# Designing a nanobody against ClpS

The target is the bacterial ATP-dependent Clp protease adaptor ClpS.

Target sequence: MASADVETIAPPKTREKKSQKDKSTPKLIPRYNVVLLDDDDHTYDYVIEMLRKLFGHSRETAFQMACEVDATGRVIVYTATKERAEFKRDQIHAYGADWRIPHCQGSMSAIIEPAEPEGL

Starting nanobody, numbered sequentially rather than by an antibody scheme: QLQLVESGGGLVQPGGSLRLSCEASGFTFSTYNMGWYRQAPGKQRELVAFIFNDGFTIYADSVKGRFTISRDNAKNTVYLQMNSLRPEDTAIYYCATLSPESPIGGGEGLYWGKGTPVTVSS

This is the structural model for those sequences.
Amino acid sequence: MASADVETIAPPKTREKKSQKDKSTPKLIPRYNVVLLDDDDHTYDYVIEMLRKLFGHSRETAFQMACEVDATGRVIVYTATKERAEFKRDQIHAYGADWRIPHCQGSMSAIIEPAEPEGL
Amino acid sequence: QLQLVESGGGLVQPGGSLRLSCEASGFTFSTYNMGWYRQAPGKQRELVAFIFNDGFTIYADSVKGRFTISRDNAKNTVYLQMNSLRPEDTAIYYCATLSPESPIGGGEGLYWGKGTPVTVSS
């Protein structure tokens, strides 16, 4: 019987310690952006708190992302493999309402989108 | 009620300096976060520098090392010291304040001053 996520924590067997400062990029794995979308039911503090908790962003980075989504309607908050990006998007959707805004009914919205053109 | 009054803008040669001031009233200044934004003609408004009520500061990469934001809570004033000015710094500079519970969306969370123009030109 598999316990939840028992093998997602550590592939500890043979940790490669070789430097990754190679200028030539290996074959790219498809990457996806998690894009946070604006609304007027969530505060700056909510966005900063959520981005720091869910993504580990610094206070400066989280504030800059909040400013960007406020100004343009969207901001890329994370880039990863498709499965990981979908997981993080789902975490945004599950984060909950902003208690600071009494009429807030739920979480902010996010989408995923391809990070780089794959066939130009 | 809530008022932000910028001053200190003007015409300056490249390499010069200006100090912008923004006097605030109508709110408890010490609890609000303050910042400077700028907008060049035909471009979107962008963050220049921001100072939180606890003194934490943030700068746009384009101005780091040249600009310094500070606040004086006794005078309800935020400052932007701009050194080593370049032609690309030409813009209208806006003082901005962010209430503790400002919402996201459409830029409506920030209250803006009228702006002070800065021109960097020979």

Every structure and binding outcome here comes from computation rather than measurement.

## 1. F56Y and L110F

The nanobody's F56, in CDR2, rests against ClpS R59 and E60, while its L110, in CDR3, has no consistent partner. Is F56Y together with L110F harmful or helpful?

Helpful, the prediction says, and this candidate becomes the baseline. Y56 keeps only the R59 contact, and F110 reaches ClpS Y44 and C67. The new ring may cover more nonpolar surface, but this comparison cannot separate the edits.

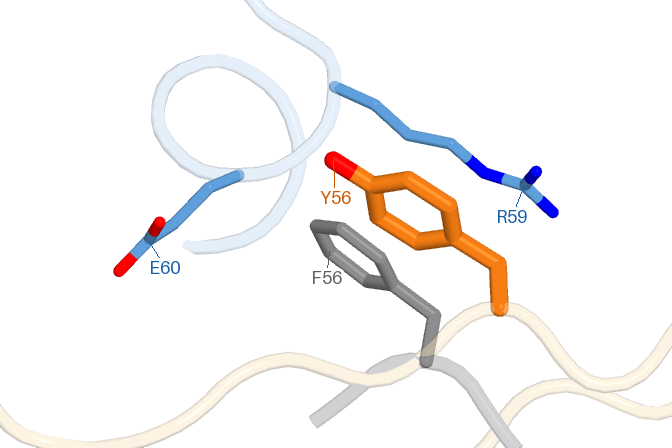
F56Y beside ClpS R59 and E60, with the old side chain in gray, the new one in orange and target residues in blue. Each close-up shows one of several predicted models, with close polar atoms joined by dashes; some don't hold up in repeat predictions, and the text doesn't count them.

## 2. F52Y and L98K

In CDR2, F52 lies against ClpS I48, R59 and F63; in CDR3, L98 meets ClpS Y44. Should a candidate with F52Y and L98K be considered a downgrade?

Yes, a large predicted downgrade, so neither edit stays. The nanobody can no longer be placed reliably on ClpS. Both edits bring polar groups into largely hydrophobic contacts, and either could be responsible.

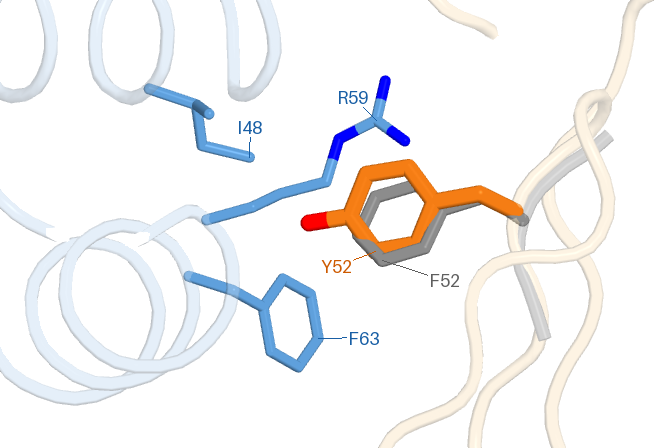
F52Y beside ClpS I48, R59 and F63.

## 3. P103G

P103 in CDR3 leans on ClpS D40. What's the binding verdict on P103G?

Favorable: predicted binding is stronger, and the edit is kept. G103 only grazes ClpS D40, H42, T43 and I101. Nearby, the nanobody's G106 gains a backbone hydrogen bond to ClpS D70, while its I104 loses contact with ClpS V47. Removing proline's rigid ring probably lets the loop settle more comfortably.

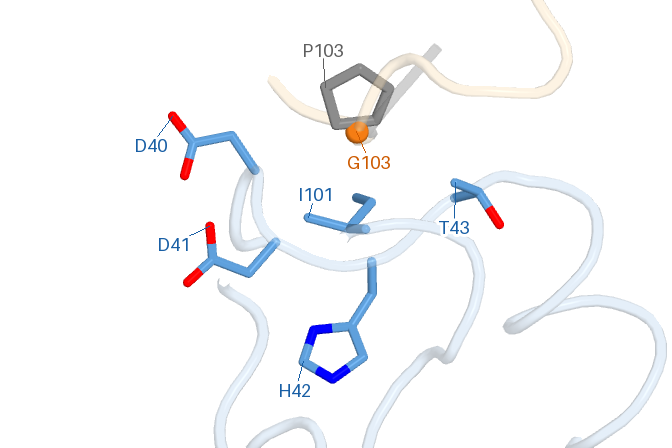
P103G beside ClpS D40, H42, T43 and I101.

## 4. G106K

The backbone of G106, in CDR3, hydrogen-bonds to both the backbone and side chain of ClpS D70. Does G106K help or harm?

Neither, apparently: predicted binding is about the same, and the baseline keeps glycine. K106 makes the same backbone bonds and forms no salt bridge, which may be why its charge adds nothing.

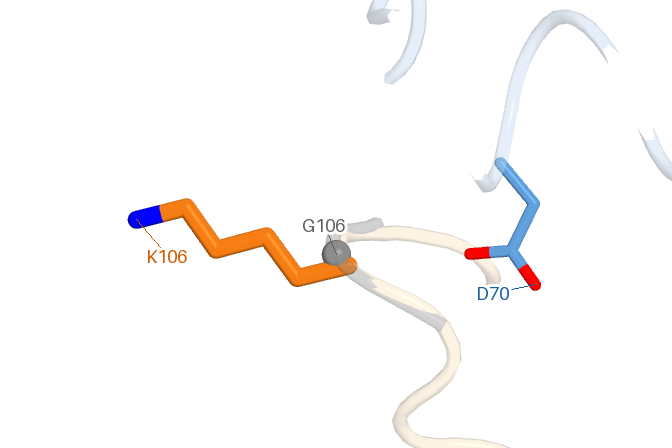
G106K beside ClpS D70.

## 5. I58R

I58 in CDR2 sits against ClpS E60 and F63. Is I58R a step down from the baseline?

Yes, a steep one in the prediction, and isoleucine stays. No dependable binding arrangement emerges. Arginine could in principle pair with E60, but its charged tip is probably a poor substitute for a compact hydrophobic group beside F63.

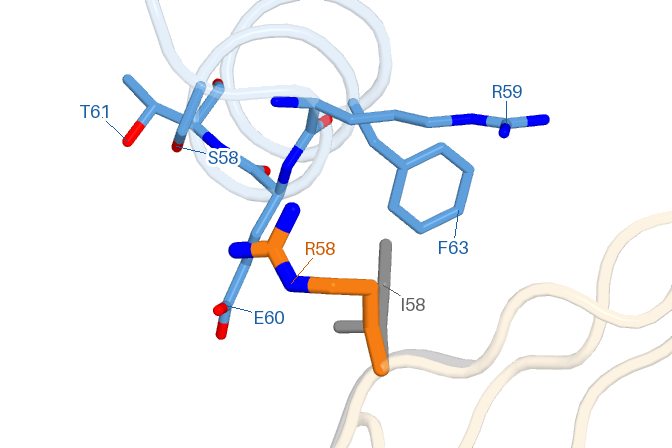
I58R laid onto the baseline's pose, near ClpS R59, E60 and F63.

## 6. E101F

E101 in CDR3 only brushes ClpS T43, R100 and I101. How does binding fare with E101F?

It is predicted to strengthen, and the edit joins the baseline. F101 touches the same residues just as lightly, so the contacts do not explain the gain.

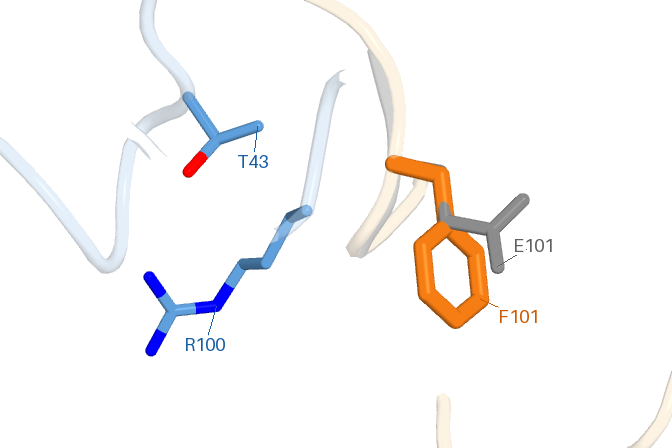
E101F beside ClpS T43 and R100.

## 7. Y56F

The nanobody's Y56 rests on ClpS R59. Is removing its hydroxyl with Y56F harmful or helpful?

Neither, by the computation, so tyrosine remains. F56 also rests on R59, suggesting that the ring is what matters. This points to L110F as the likelier source of the first candidate's gain.

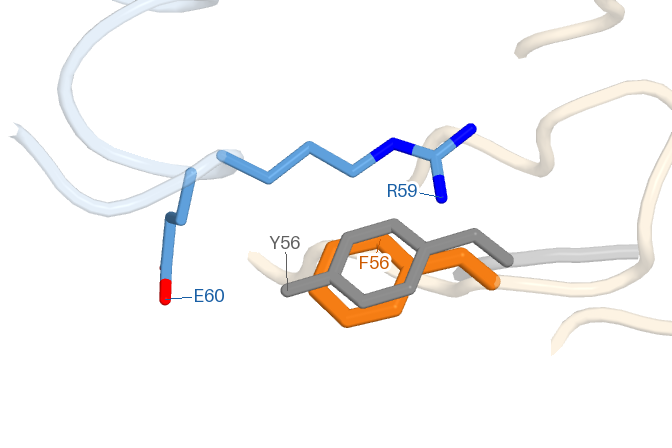
Y56F beside ClpS R59 and E60.

## 8. G105N

G105 in CDR3 hydrogen-bonds through its backbone to ClpS D70. Should G105N count as a downgrade?

Yes, it is a predicted downgrade and is set aside. N105 preserves the bond and adds contact with ClpS D40. Fitting a side chain here may strain a loop shape that glycine adopts easily.

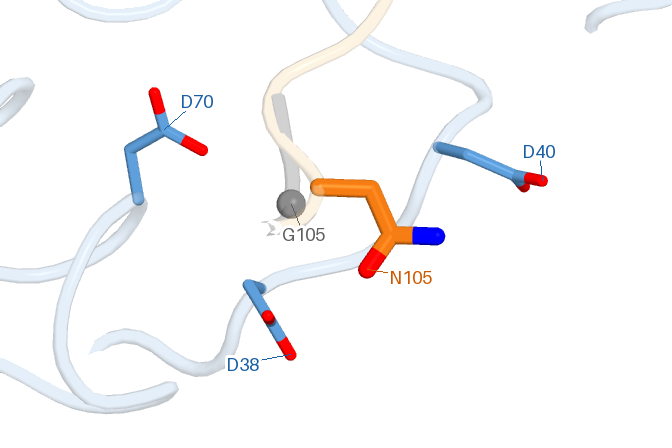
G105N beside ClpS D38, D40 and D70.

## 9. I58N

I58N puts a small, neutral amide where the nanobody's isoleucine meets ClpS E60 and F63. What's the verdict on binding?

Very unfavorable: modelled binding is far weaker, and the edit is dropped. As with arginine, the complex has no trustworthy predicted arrangement. Since asparagine is neither long nor charged, lost hydrophobic packing looks like the shared cause.

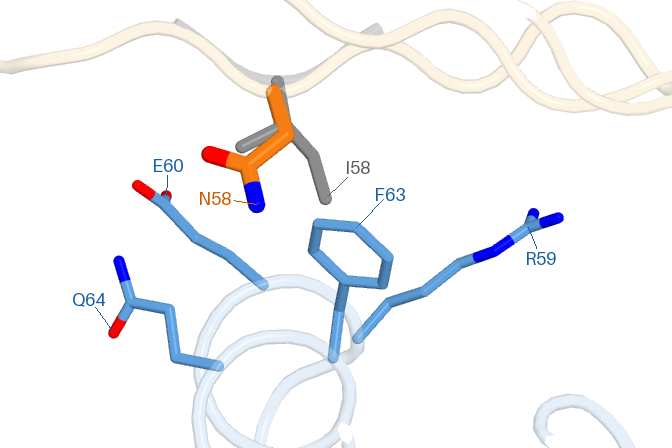
I58N laid onto the baseline's pose, near ClpS E60, F63 and Q64.

## 10. Y56Q

Y56Q removes the nanobody ring that lies along ClpS R59. Does that hurt or help?

It hurts, according to the prediction, and Y56 stays. Glutamine still contacts R59 and even hydrogen-bonds to it. A flat ring, whether tyrosine's or phenylalanine's, probably supports the arginine better than a flexible amide that could equally bond with water.

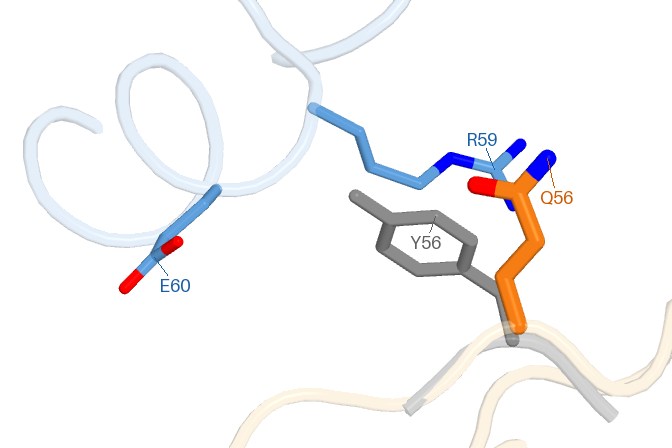
Y56Q beside ClpS R59 and E60.

## 11. G105W

G105W places a large aromatic group at the CDR3 glycine whose backbone bonds to ClpS D70. Does this candidate fall below the baseline?

Yes, far below in predicted binding, so glycine is retained. The D70 bond survives and W105 presses on ClpS D40. The nanobody's S102 also gains a backbone bond with ClpS Y44, and its I104 reaches ClpS M108. Despite these additions, the penalty grows from asparagine to tryptophan, suggesting that bulk is costly here.

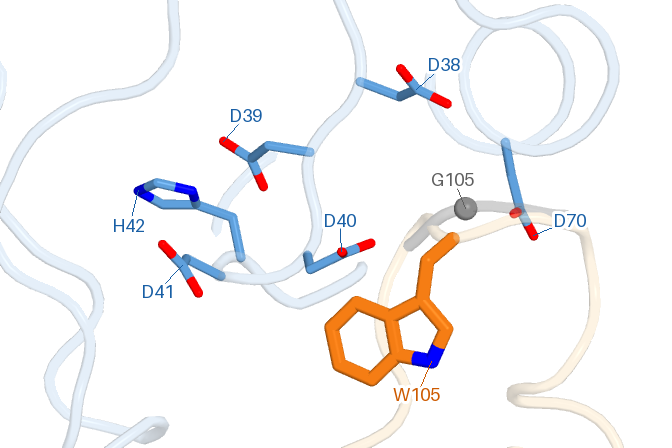
G105W beside ClpS D38, D40, H42 and D70.

## 12. N33H

N33 in CDR1 makes only glancing contact with ClpS D45. What does N33H mean for binding?

Stronger binding is predicted, and the edit is carried forward. H33 forms a hydrogen bond to D45. Histidine reaches a little farther than asparagine, which may bring its donor within range of the carboxylate.

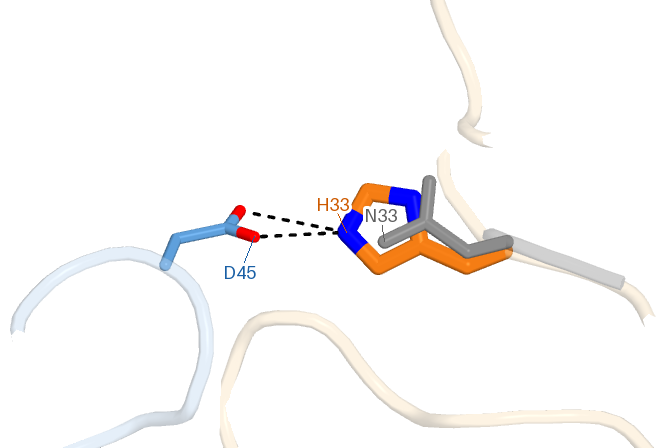
N33H beside ClpS D45.

## 13. G103R

The nanobody's G103 skims ClpS D40, H42, T43 and I101. Is G103R helpful or harmful?

Harmful, as modelled, and the baseline stands. R103 bonds to the D40 backbone and lies against I101. The nanobody's S102 gains a backbone bond with ClpS Y44, and its I104 trades ClpS V69 for V47 and M108, but its G106 loses its bonds to ClpS D70. With both proline and arginine faring worse, glycine seems to let the loop engage D70 more fully.

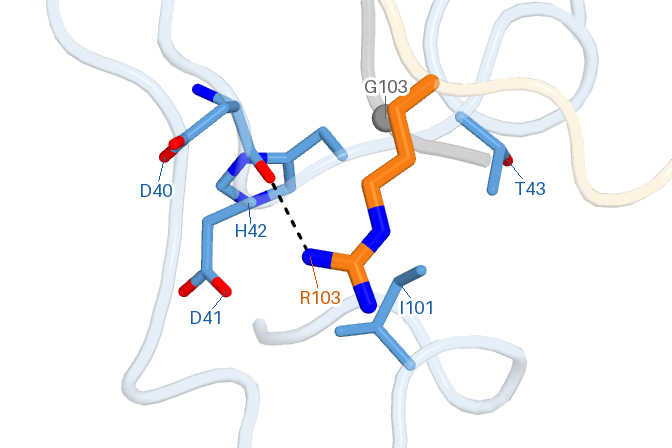
G103R beside ClpS D40, H42, T43 and I101.

## 14. F52Y

The nanobody's F52 nestles among ClpS I48, R59 and F63. Should F52Y on its own be considered a downgrade?

Yes, a severe one by prediction, and it is not kept. Y52 holds on to R59 but loses I48 and F63. The hydroxyl probably cannot be accommodated in this nonpolar spot and displaces the ring. This edit could account for the second candidate's decline, leaving the effect of L98K unknown.

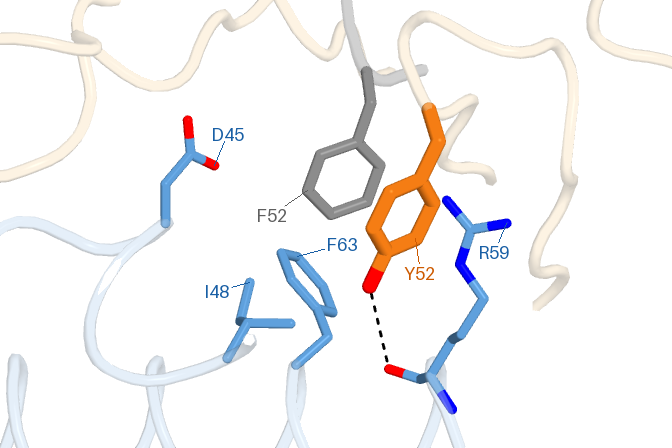
F52Y beside ClpS D45, I48, R59 and F63.

## 15. I58K

I58K swaps the nanobody isoleucine touching ClpS E60 and F63 for lysine. What's the binding verdict?

Strongly unfavorable: computed binding is much weaker, so I58 remains. K58 contacts ClpS E60, F63 and Q64 and forms a salt bridge with E60. Even that pairing seems unable to replace a branched hydrophobic side chain, in line with the arginine and asparagine results.

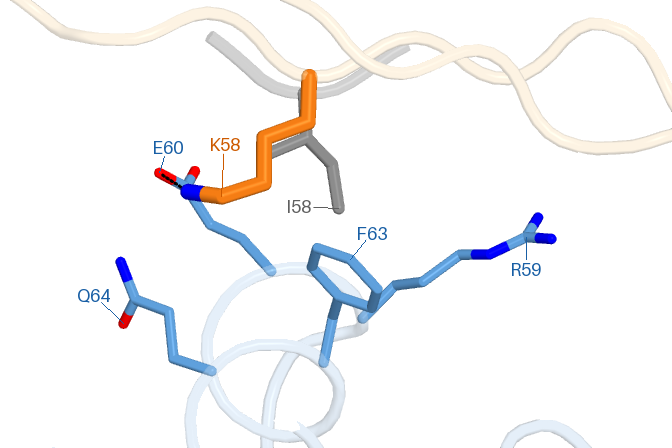
I58K beside ClpS E60, F63 and Q64.

## 16. D54G

D54 in CDR2 forms a salt bridge with ClpS R59. Does D54G do harm or good?

Harm, the prediction indicates, and aspartate stays. G54 has no lasting contact with the target, and the nanobody's F52 also loses touch with R59. The salt bridge may therefore help hold the arginine against that ring.

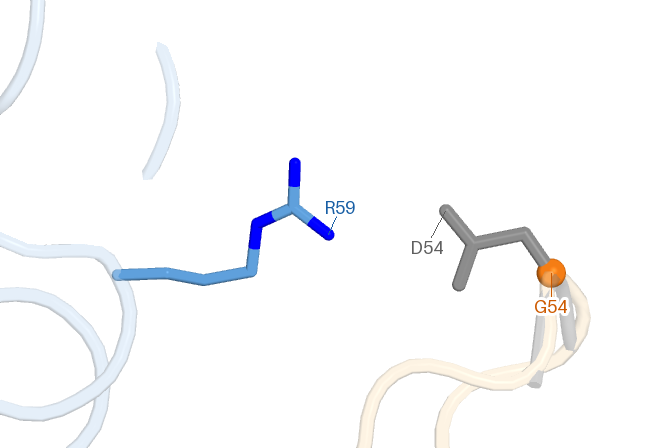
D54G beside ClpS R59.

## What ClpS wants from a binder

The best design in the series carries N33H, F56Y, E101F, P103G and L110F. Its interface is modelled with confidence, and it is predicted to bind far better than the start.

Final sequence: QLQLVESGGGLVQPGGSLRLSCEASGFTFSTYHMGWYRQAPGKQRELVAFIFNDGYTIYADSVKGRFTISRDNAKNTVYLQMNSLRPEDTAIYYCATLSPFSGIGGGEGFYWGKGTPVTVSS

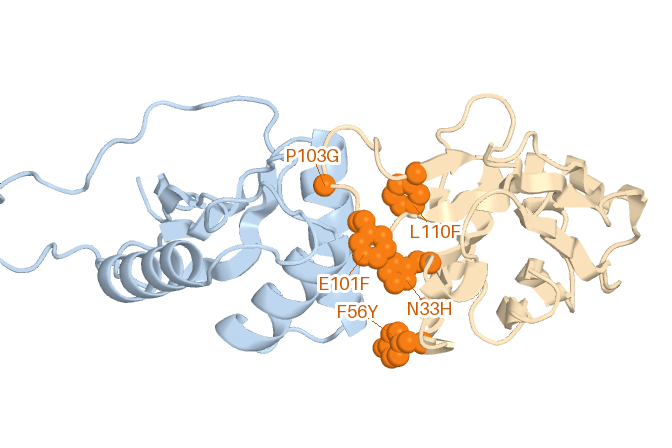
The final complex, with ClpS in pale blue, the nanobody in pale orange and the side chains that differ from the start as orange spheres.

In CDR2, the predictions favor hydrophobic side chains around ClpS F63, supplied by the nanobody's F50, F52 and I58. Beside ClpS R59, they favor aspartate at binder position 54 and an aromatic ring, tyrosine or phenylalanine, at 56. In CDR1, they prefer histidine at 33 as a partner for ClpS D45.

In CDR3, they favor glycine at 103 and 105, in a loop whose backbone from 105 to 107 bonds to ClpS D70; position 106 also accepts lysine. The nanobody's I104, never varied, sits among ClpS D38, T43, Y44, V69 and D70, while its L98 and F110 lie against Y44. Phenylalanine is preferred to glutamate at binder position 101, for unclear reasons.

The predictions argue against a hydroxyl on the binder's ring at 52, polar or charged residues at 58, and added bulk at 103 or 105. An extra hydrogen bond or salt bridge is not expected to pay here if it costs hydrophobic packing or the fit of the loop.